Walking Through a Nanobody Interface on Methylmalonyl-CoA Epimerase

The surface covered by this binder is made of a short stretch of helix, the loop that follows it and a neighbouring strand. It belongs to methylmalonyl-CoA epimerase from Myxococcia, an enzyme that interconverts the two mirror-related forms of methylmalonyl-CoA. The patch is mixed in character: greasy side chains lie among acidic and basic ones, so a binder has to satisfy both. The binder is a nanobody, a single antibody domain that reaches its target mainly through three loops, CDR1, CDR2 and CDR3. Residues in both proteins are numbered sequentially along the chains shown here.

Target sequence: MTVRAKGLDHVAIVVRDLEESIPLWRDALGLELTHVEEVPEQAVKTAIFGHGMGRVELICPTTQDSGVAKFLTSRGEGLHHVCIEVEDIESAMDSLRKAGAPLIDKEPRPGAGGARVAFVHPKGMRGVLTELRQGPPDPATPVSGGGRRRP

Starting nanobody: QVQLVESGGGLVQAGGSLTLSCVASGRDLRSYSIGWFRQAPGKEREFVAAIIWLVSLTNYADSVKGRFTISRDDAKNTVYLQMNSLKPEETAVYYCAAGGPSRPPSNPENYDYWGQGTQVTVSS

Backbone model:
């Protein structure tokens, strides 16, 4: 059974400092900074460039002992993961389990912008850490950051 | 959902200094950009300066660069505008506003929440 993906939501880049990194992407490359957020569930601060799918995300650890912090310590700054938007995250996770791909997360957890997320272990994706993302359930109005106002 | 209260306005001589304060309350304050705008009688609201709270990145109108400084105090949930070398044409009501960090900080339509304003009068 093949998972039904909507496409590449973003690539995530781990950085040591958002204040120093944002000007490079925003000012030197001209990408539009659309969202910043502290995400306690992932122990990161994040900065997101662009709208809709195909975004760039910078992530900066807020603690010394998270997976992102350990990545930064062992590998330095750089590409951390790709994120694939899926229609139904539970179905996507089940499909990957049936295909023999090990998941890092047993169940979806909160992500930035009100999304539900789960990580696939790099062994399951030929060395690529892959995030599955299901955005909020209703169609978004045309707003920045991909987030939507909640009633 | 976000409330903003400005203070610190008043009368000052040309060449003088004032510090404006914007006290914010609400949820997720650090995910906002906080901007300062000003409006002189009979004129449109004009961008002055903005800060993206979480990361302390700033923007300034060309007319105030080098003279005005925007800053924040996380413990007090306050954004400051330090105004030095004030000119008579900077007489206006100054407003604090909050919105997302998206383009451009100079467009008042990008700000969802506004304070009541504080009057600054710069005398010759």
């Amino acid at each position: 059974m093949t998972v039904r993906a909507k496409g590449l939501d973003h690539v995530a880049i781990v950085v040591r400092d958002l204040e120093e990194s944002i000007p490079l992407w925003r000012d030197a490359l001209g990408l539009e900074l659309t969202h910043v957020e502290e995400v306690p569930e992932q122990a990161v601060k994040t900065a997101i460039f662009g709208h809709g799918m195909g975004r760039v995300e910078l992530i900066c650890p807020t603690t010394q002992d998270s997976g992102v912090a350990k990545f930064l310590t062992s590998r330095g700054e750089g590409l951390h993961h790709v994120c694939i938007e899926v229609e139904d995250i539970e179905s996507a996770m089940d499909s990957l389990r049936k295909a023999g791909a090990p998941l890092i997360d047993k169940e979806p957890r909160p992500g930035a912008g009100g999304a539900r997320v789960a990580f696939v272990h790099p062994k399951g994706m030929r060395g690529v850490l892959t995030e599955l993302r299901q955005g909020p359930p209703d169609p978004a109005t045309p707003v920045s950051g991909g987030g939507r106002r909640r009633p | 959902q976000v409330q903003l209260v400005e203070s610190g306005g008043g009368l000052v001589q040309a060449g003088g200094s004032l510090t404006l304060s914007c006290v914010a309350s609400g949820r997720d304050l650090r995910s906002y950009s906080i901007g300062w705008f000003r409006q002189a009688p009979g004129k449109e609201r004009e961008f002055v300066a903005a800060i993206i709270w979480l990361v302390s990145l700033t923007n300034y109108a060309d007319s105030v660069k080098g003279r005005f400084t925007i800053s924040r105090d996380d413990a007090k949930n306050t954004v400051y505008l330090q105004m030095n070398s004030l000119k008579p044409e900077e007489t206006a009501v100054y407003y604090c506003a909050a919105g997302g960090p998206s383009r451009p900080p100079s467009n008042p339509e990008n700000y969802d929440y506004w304070g009541q304003g504080t009057q600054v009068t710069v005398s010759s």

On the target, the helix contributes L18, E19, I22, P23 and R26, the loop L31, E32 and L33, and the strands T34 to E38 together with K45. In the starting model, the binder's CDR2 supplied most of the greasy contact. Its I52 and L54 lay against target V36, with L54 also reaching E37 and K45, while V55 and L57 covered the helix around I22. From CDR1, binder R30 formed a salt bridge with target E38, and the side chain of S31 hydrogen-bonded to the backbone of V36. In CDR3, binder P101 rested on L33, T34 and H35. The structures are computed models, and every gain or loss in binding described below is likewise a prediction, not a measurement.

The first candidate carried P101V, in CDR3. Predicted affinity rose, and this candidate became the parent. The old proline and the new valine touched the same target residues, L33, T34 and H35, and I52 elsewhere in the binder even lost its contact with V36. The listed contacts therefore do not explain the gain. They show only that a compact, greasy side chain was kept at this spot.

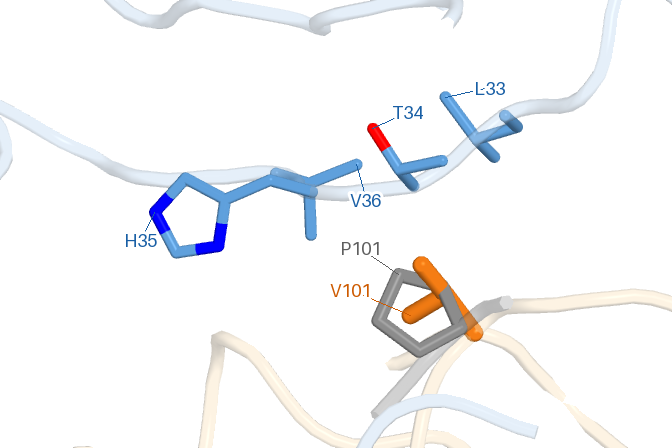
The P101V replacement in the binder, with the old side chain in gray, the new one in orange and target residues L33, T34, H35 and V36 in blue. Here and below, any dashes link polar atoms that lie close in one sampled model; the text goes by what most predictions agree on, which may be fewer bonds.

The next candidate combined L29I+S33L in CDR1 with R103N+D112R in CDR3. Predicted affinity rose again, and all four replacements were carried forward in the new parent. Only position 103 had been touching the target. There, R103 had formed a salt bridge with target D27 and a side-chain hydrogen bond to the backbone of R26, but it also sat close to the like-charged side chain of R26. N103 made no steady contact. The binder shifted in its pose, and I52 regained V36. Relief of the repulsion between two arginines may have contributed, but with four replacements made together, none can be given the credit.

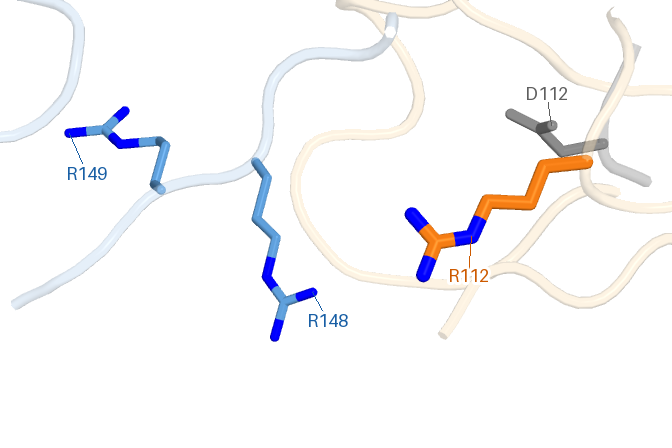
The D112R replacement in the binder, shown with target residues R148 and R149.

The following candidate tested L54G, in CDR2. Predicted affinity fell sharply, and the parent stayed as it was. In the parent, L54 lay across target V36, E37, E38 and K45, one of the broadest contacts in the interface. With glycine there, the modelling no longer settled on a reliable arrangement of the two proteins, so no new contacts can be described. The likely reason is simple: glycine has no side chain with which to cover that strand surface.

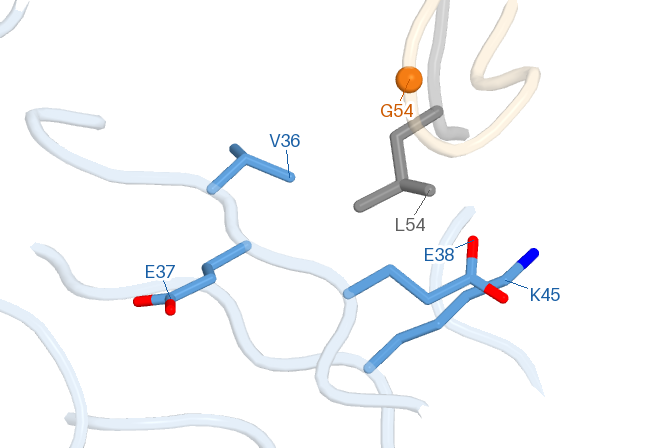
The L54G replacement in the binder, shown with target residues V36, E37, E38 and K45.

Another candidate paired D28Y in CDR1 with V101A in CDR3. Predicted affinity fell sharply, and the parent was retained. D28 had no steady contact with the target, whereas V101 rested on L33, T34 and H35. Alanine is smaller than valine and would be expected to cover less of those residues, which may have contributed. The pair was tested together, though, and the binding pose was uncertain, so the loss cannot be divided between them.

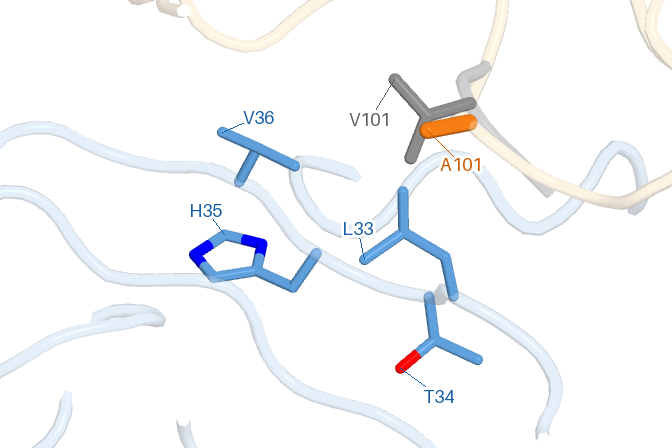
The V101A replacement in the binder, shown with target residues L33, T34, H35 and V36.

Then came I29L+S31T+G100R+V101P, in which the first and last replacements restored residues of the starting design. Predicted affinity fell sharply, and the parent did not change. S31 had been hydrogen-bonding through its side chain to the backbone of V36 and touching V36 itself, and V101 had been covering L33, T34 and H35. Neither I29 nor G100 had a steady contact. Threonine keeps the hydroxyl group of serine but is bulkier, which might have disturbed a close fit at position 31. That remains a guess, because no dependable pose emerged and four positions had changed at once.

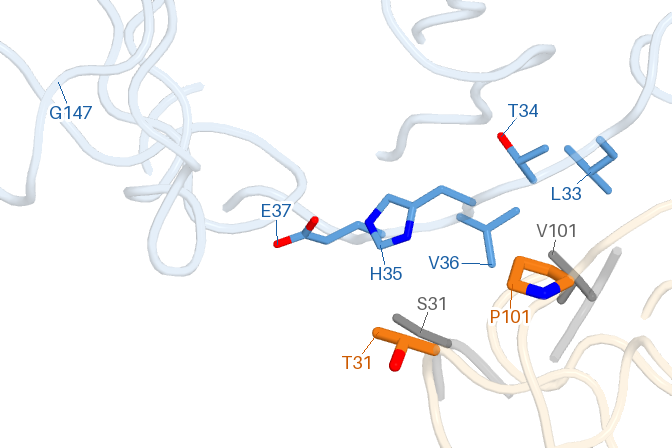
The V101P and S31T replacements in the binder, shown with target residues L33, T34, H35, V36, E37 and G147.

The next candidate joined L57F in CDR2 to S102T in CDR3. Predicted affinity fell, though not sharply, and the parent was kept. L57 had been sitting on E19 and I22 of the target helix; F57 lay instead on P23 and R26. S102 had been in contact with E32, while T102 only grazed E32 and L33. The larger, flat phenylalanine ring probably could not take leucine's place beside I22, but the change at 102 may also have played a part.

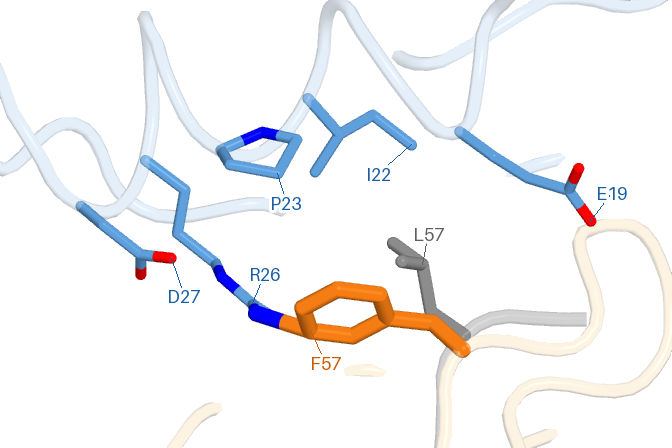
The L57F replacement in the binder, shown with target residues E19, I22, P23, R26 and D27.

A further candidate made S31D+L54V+L57P+S106D, spanning all three loops. Predicted affinity fell sharply, leaving the parent in place. Three of these positions had been working at the interface: S31 at V36, L54 along V36, E37, E38 and K45, and L57 against E19 and I22. S106 had no steady contact. Valine and proline are both smaller than leucine, so the greasy cover from CDR2 was probably reduced. The model gave no trustworthy pose, and the separate effects cannot be untangled.

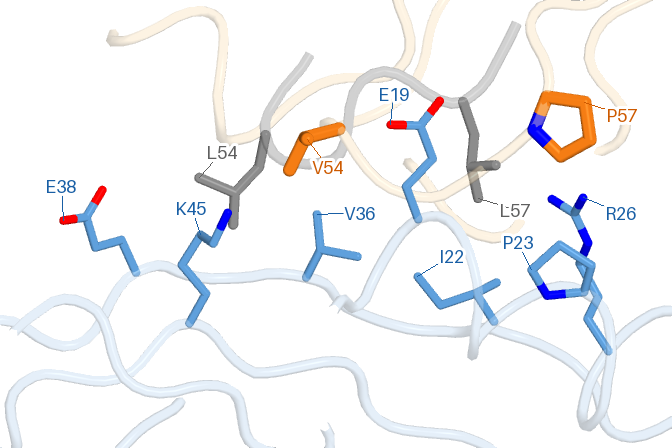
The L54V and L57P replacements laid onto the earlier design's pose, shown with target residues E19, I22, P23, R26, V36, E38 and K45.

The single replacement D28G, in CDR1, was tried next. Predicted affinity fell sharply, and the parent stood. This is a useful puzzle, because D28 made no steady contact with the target, so the contacts do not explain the loss. Glycine removes the negative charge of aspartate, as tyrosine had done in the earlier pair, and that charge may matter to the binder in some indirect way. With no reliable pose to inspect, the idea stays tentative.

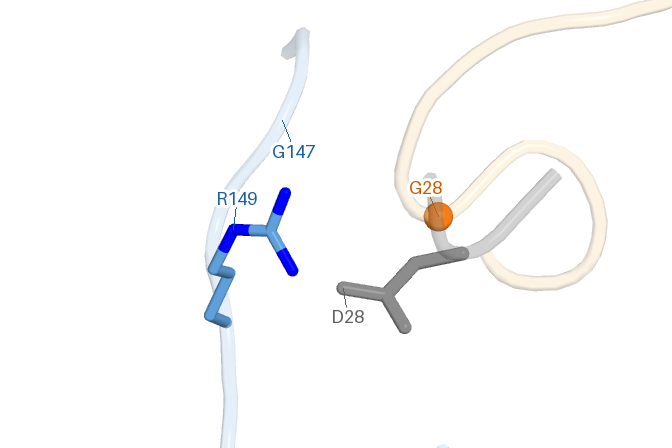
The D28G replacement in the binder, shown with target residues G147 and R149.

Next came S31P+I52F+L57I+S102D. Predicted affinity fell sharply, and the parent remained. All four positions had been touching the target: S31 and I52 at V36, L57 at E19 and I22, and S102 at E32. Proline has no hydroxyl group, so the side-chain hydrogen bond from position 31 to the backbone of V36 could not form. That is one plausible cause among several, since the four replacements were made together and the predicted pose was not dependable.

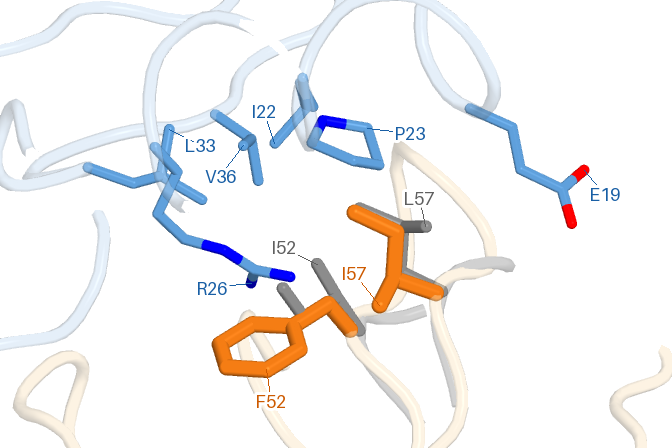
The L57I and I52F replacements laid onto the earlier design's pose, shown with target residues E19, I22, P23, R26, L33 and V36.

The following candidate changed position 57 alone, with L57N. Predicted affinity fell sharply, and the parent was unchanged. Here the effect belongs to one residue. L57 had been resting on E19 and I22, and no confident arrangement was found with asparagine in its place. Asparagine's polar amide is a poor substitute for leucine's greasy side chain beside I22, which probably accounts for much of the loss.

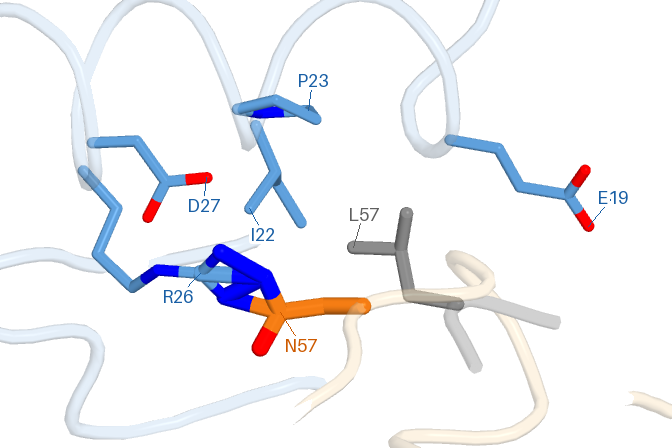
The L57N replacement in the binder, shown with target residues E19, I22, P23, R26 and D27.

The next candidate combined S56K in CDR2 with P104R in CDR3. Predicted affinity rose, and the pair entered the new parent. S56 had only brushed target E19, while K56 settled firmly against it, a pairing of opposite charges that may well have helped. R104 had no steady contact, and neither had P104. The pose also shifted, and N103, idle until then, now touched R26 and E32 and hydrogen-bonded through its side chain to the backbone of L31. The two replacements were not tested apart, so their shares are unknown.

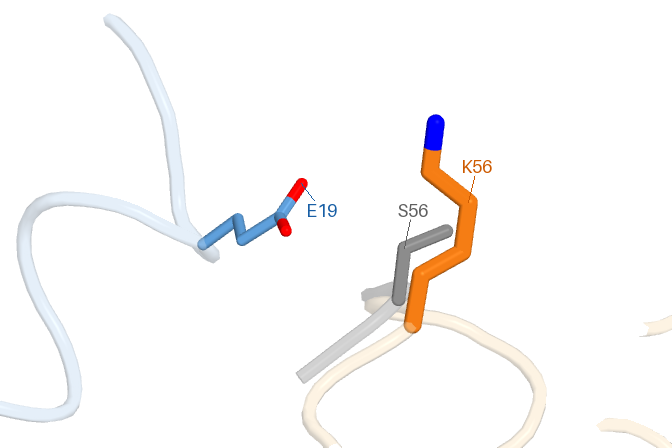
The S56K replacement in the binder, shown with target residue E19.

Another CDR3 pair followed, G100R+S102N. Predicted affinity rose, and both replacements were carried into the parent. Neither G100 nor R100 made a steady contact, and N102 merely grazed L33, just as S102 had. The contacts therefore leave the gain unexplained. G100R had also appeared in the earlier group of four whose predicted affinity fell, a reminder that a group's result does not pass judgement on each member.

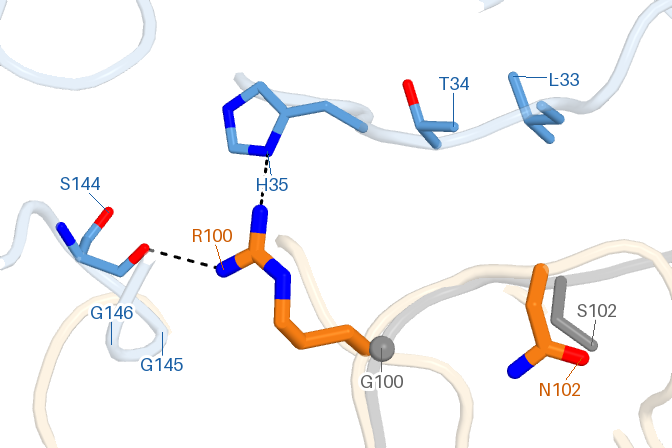
The G100R and S102N replacements in the binder, shown with target residues L33, T34, H35, S144, G145 and G146.

The candidate after that carried I52Y, in CDR2. Predicted affinity fell sharply, and the parent was kept. I52 had rested on V36. Y52 left V36, touched L33 and gained a hydrogen bond to R26, so the loss came despite new contacts. The larger, partly polar tyrosine was probably a poor fit for the place isoleucine had filled beside V36.

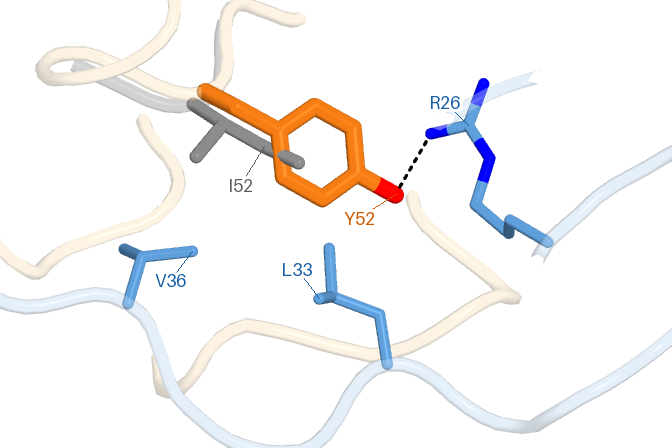
The I52Y replacement in the binder, shown with target residues R26, L33 and V36.

V55I, also in CDR2, was tested next. Predicted affinity fell, and the parent held. V55 had touched L18 and I22 on the target helix; I55 kept only L18. Its neighbour L57 also lost E19, I22 and P23. Isoleucine is just slightly larger than valine, but the extra bulk may have been enough to push this part of the loop out of place.

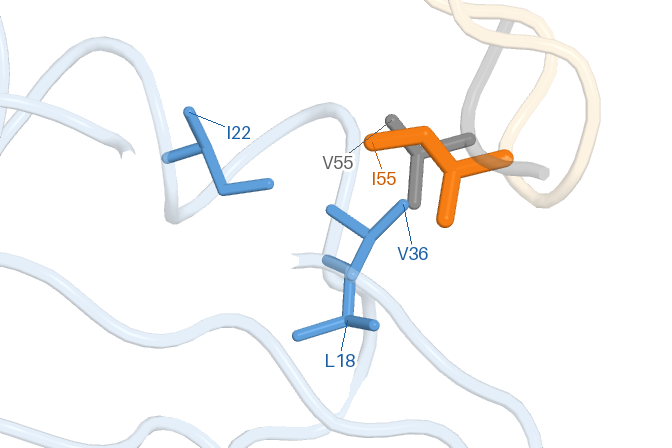
The V55I replacement in the binder, shown with target residues L18, I22 and V36.

The next candidate paired I52W with L57F, both in CDR2. Predicted affinity fell sharply, and the parent was not replaced. I52 had been on V36, and L57 on E19, I22 and P23. Two bulky aromatic rings had been put where two smaller, branched side chains had fitted, and crowding is a reasonable suspicion. No reliable pose was available to confirm it or to separate the two effects.

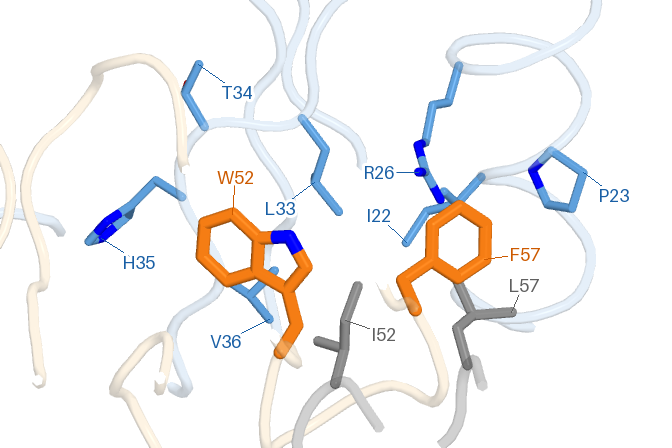
The L57F and I52W replacements in the binder, shown with target residues I22, P23, R26, L33, T34, H35 and V36.

That was the end of the series, and the best design overall was the parent formed by adding G100R+S102N. Its predicted affinity was far above that of the starting nanobody, although confidence in its modelled interface was only moderate.

Final nanobody: QVQLVESGGGLVQAGGSLTLSCVASGRDIRSYLIGWFRQAPGKEREFVAAIIWLVKLTNYADSVKGRFTISRDDAKNTVYLQMNSLKPEETAVYYCAAGRVNNRPSNPENYRYWGQGTQVTVSS

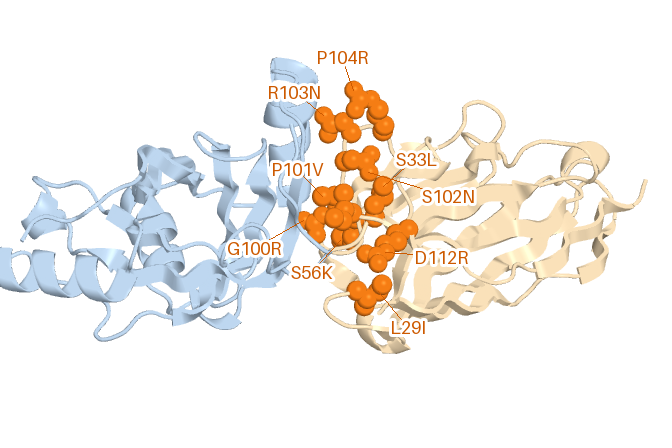
The whole final complex, with the target in pale blue, the binder in pale orange and the side chains that differ from the start as orange spheres.

For this target, the predictions favor a greasy CDR2 of carefully limited size. Leucine at 54 covers V36 and the charged residues around it, and glycine there was costly. Leucine at 57 suits the helix near I22; asparagine alone was costly, and phenylalanine, proline and isoleucine appeared only in groups that also lost. Isoleucine at 52 suits V36, where tyrosine failed alone and the other aromatics failed in company. Valine at 55 was preferred to the slightly larger isoleucine. Around this greasy core, lysine at 56 answers the acidic E19, and asparagine at 103 reaches R26, E32 and the loop backbone, though both arrived alongside other replacements. In CDR3, valine at 101 was favored over proline in the starting design. In CDR1, the predictions support keeping S31, whose side chain bonds to the backbone of V36, although its replacements were never tested singly. They also support keeping D28, for reasons the contacts do not reveal. What to avoid, then, is cutting away or overfilling the CDR2 contacts, putting a polar side chain against I22, and assuming that a residue without a visible contact is free to change.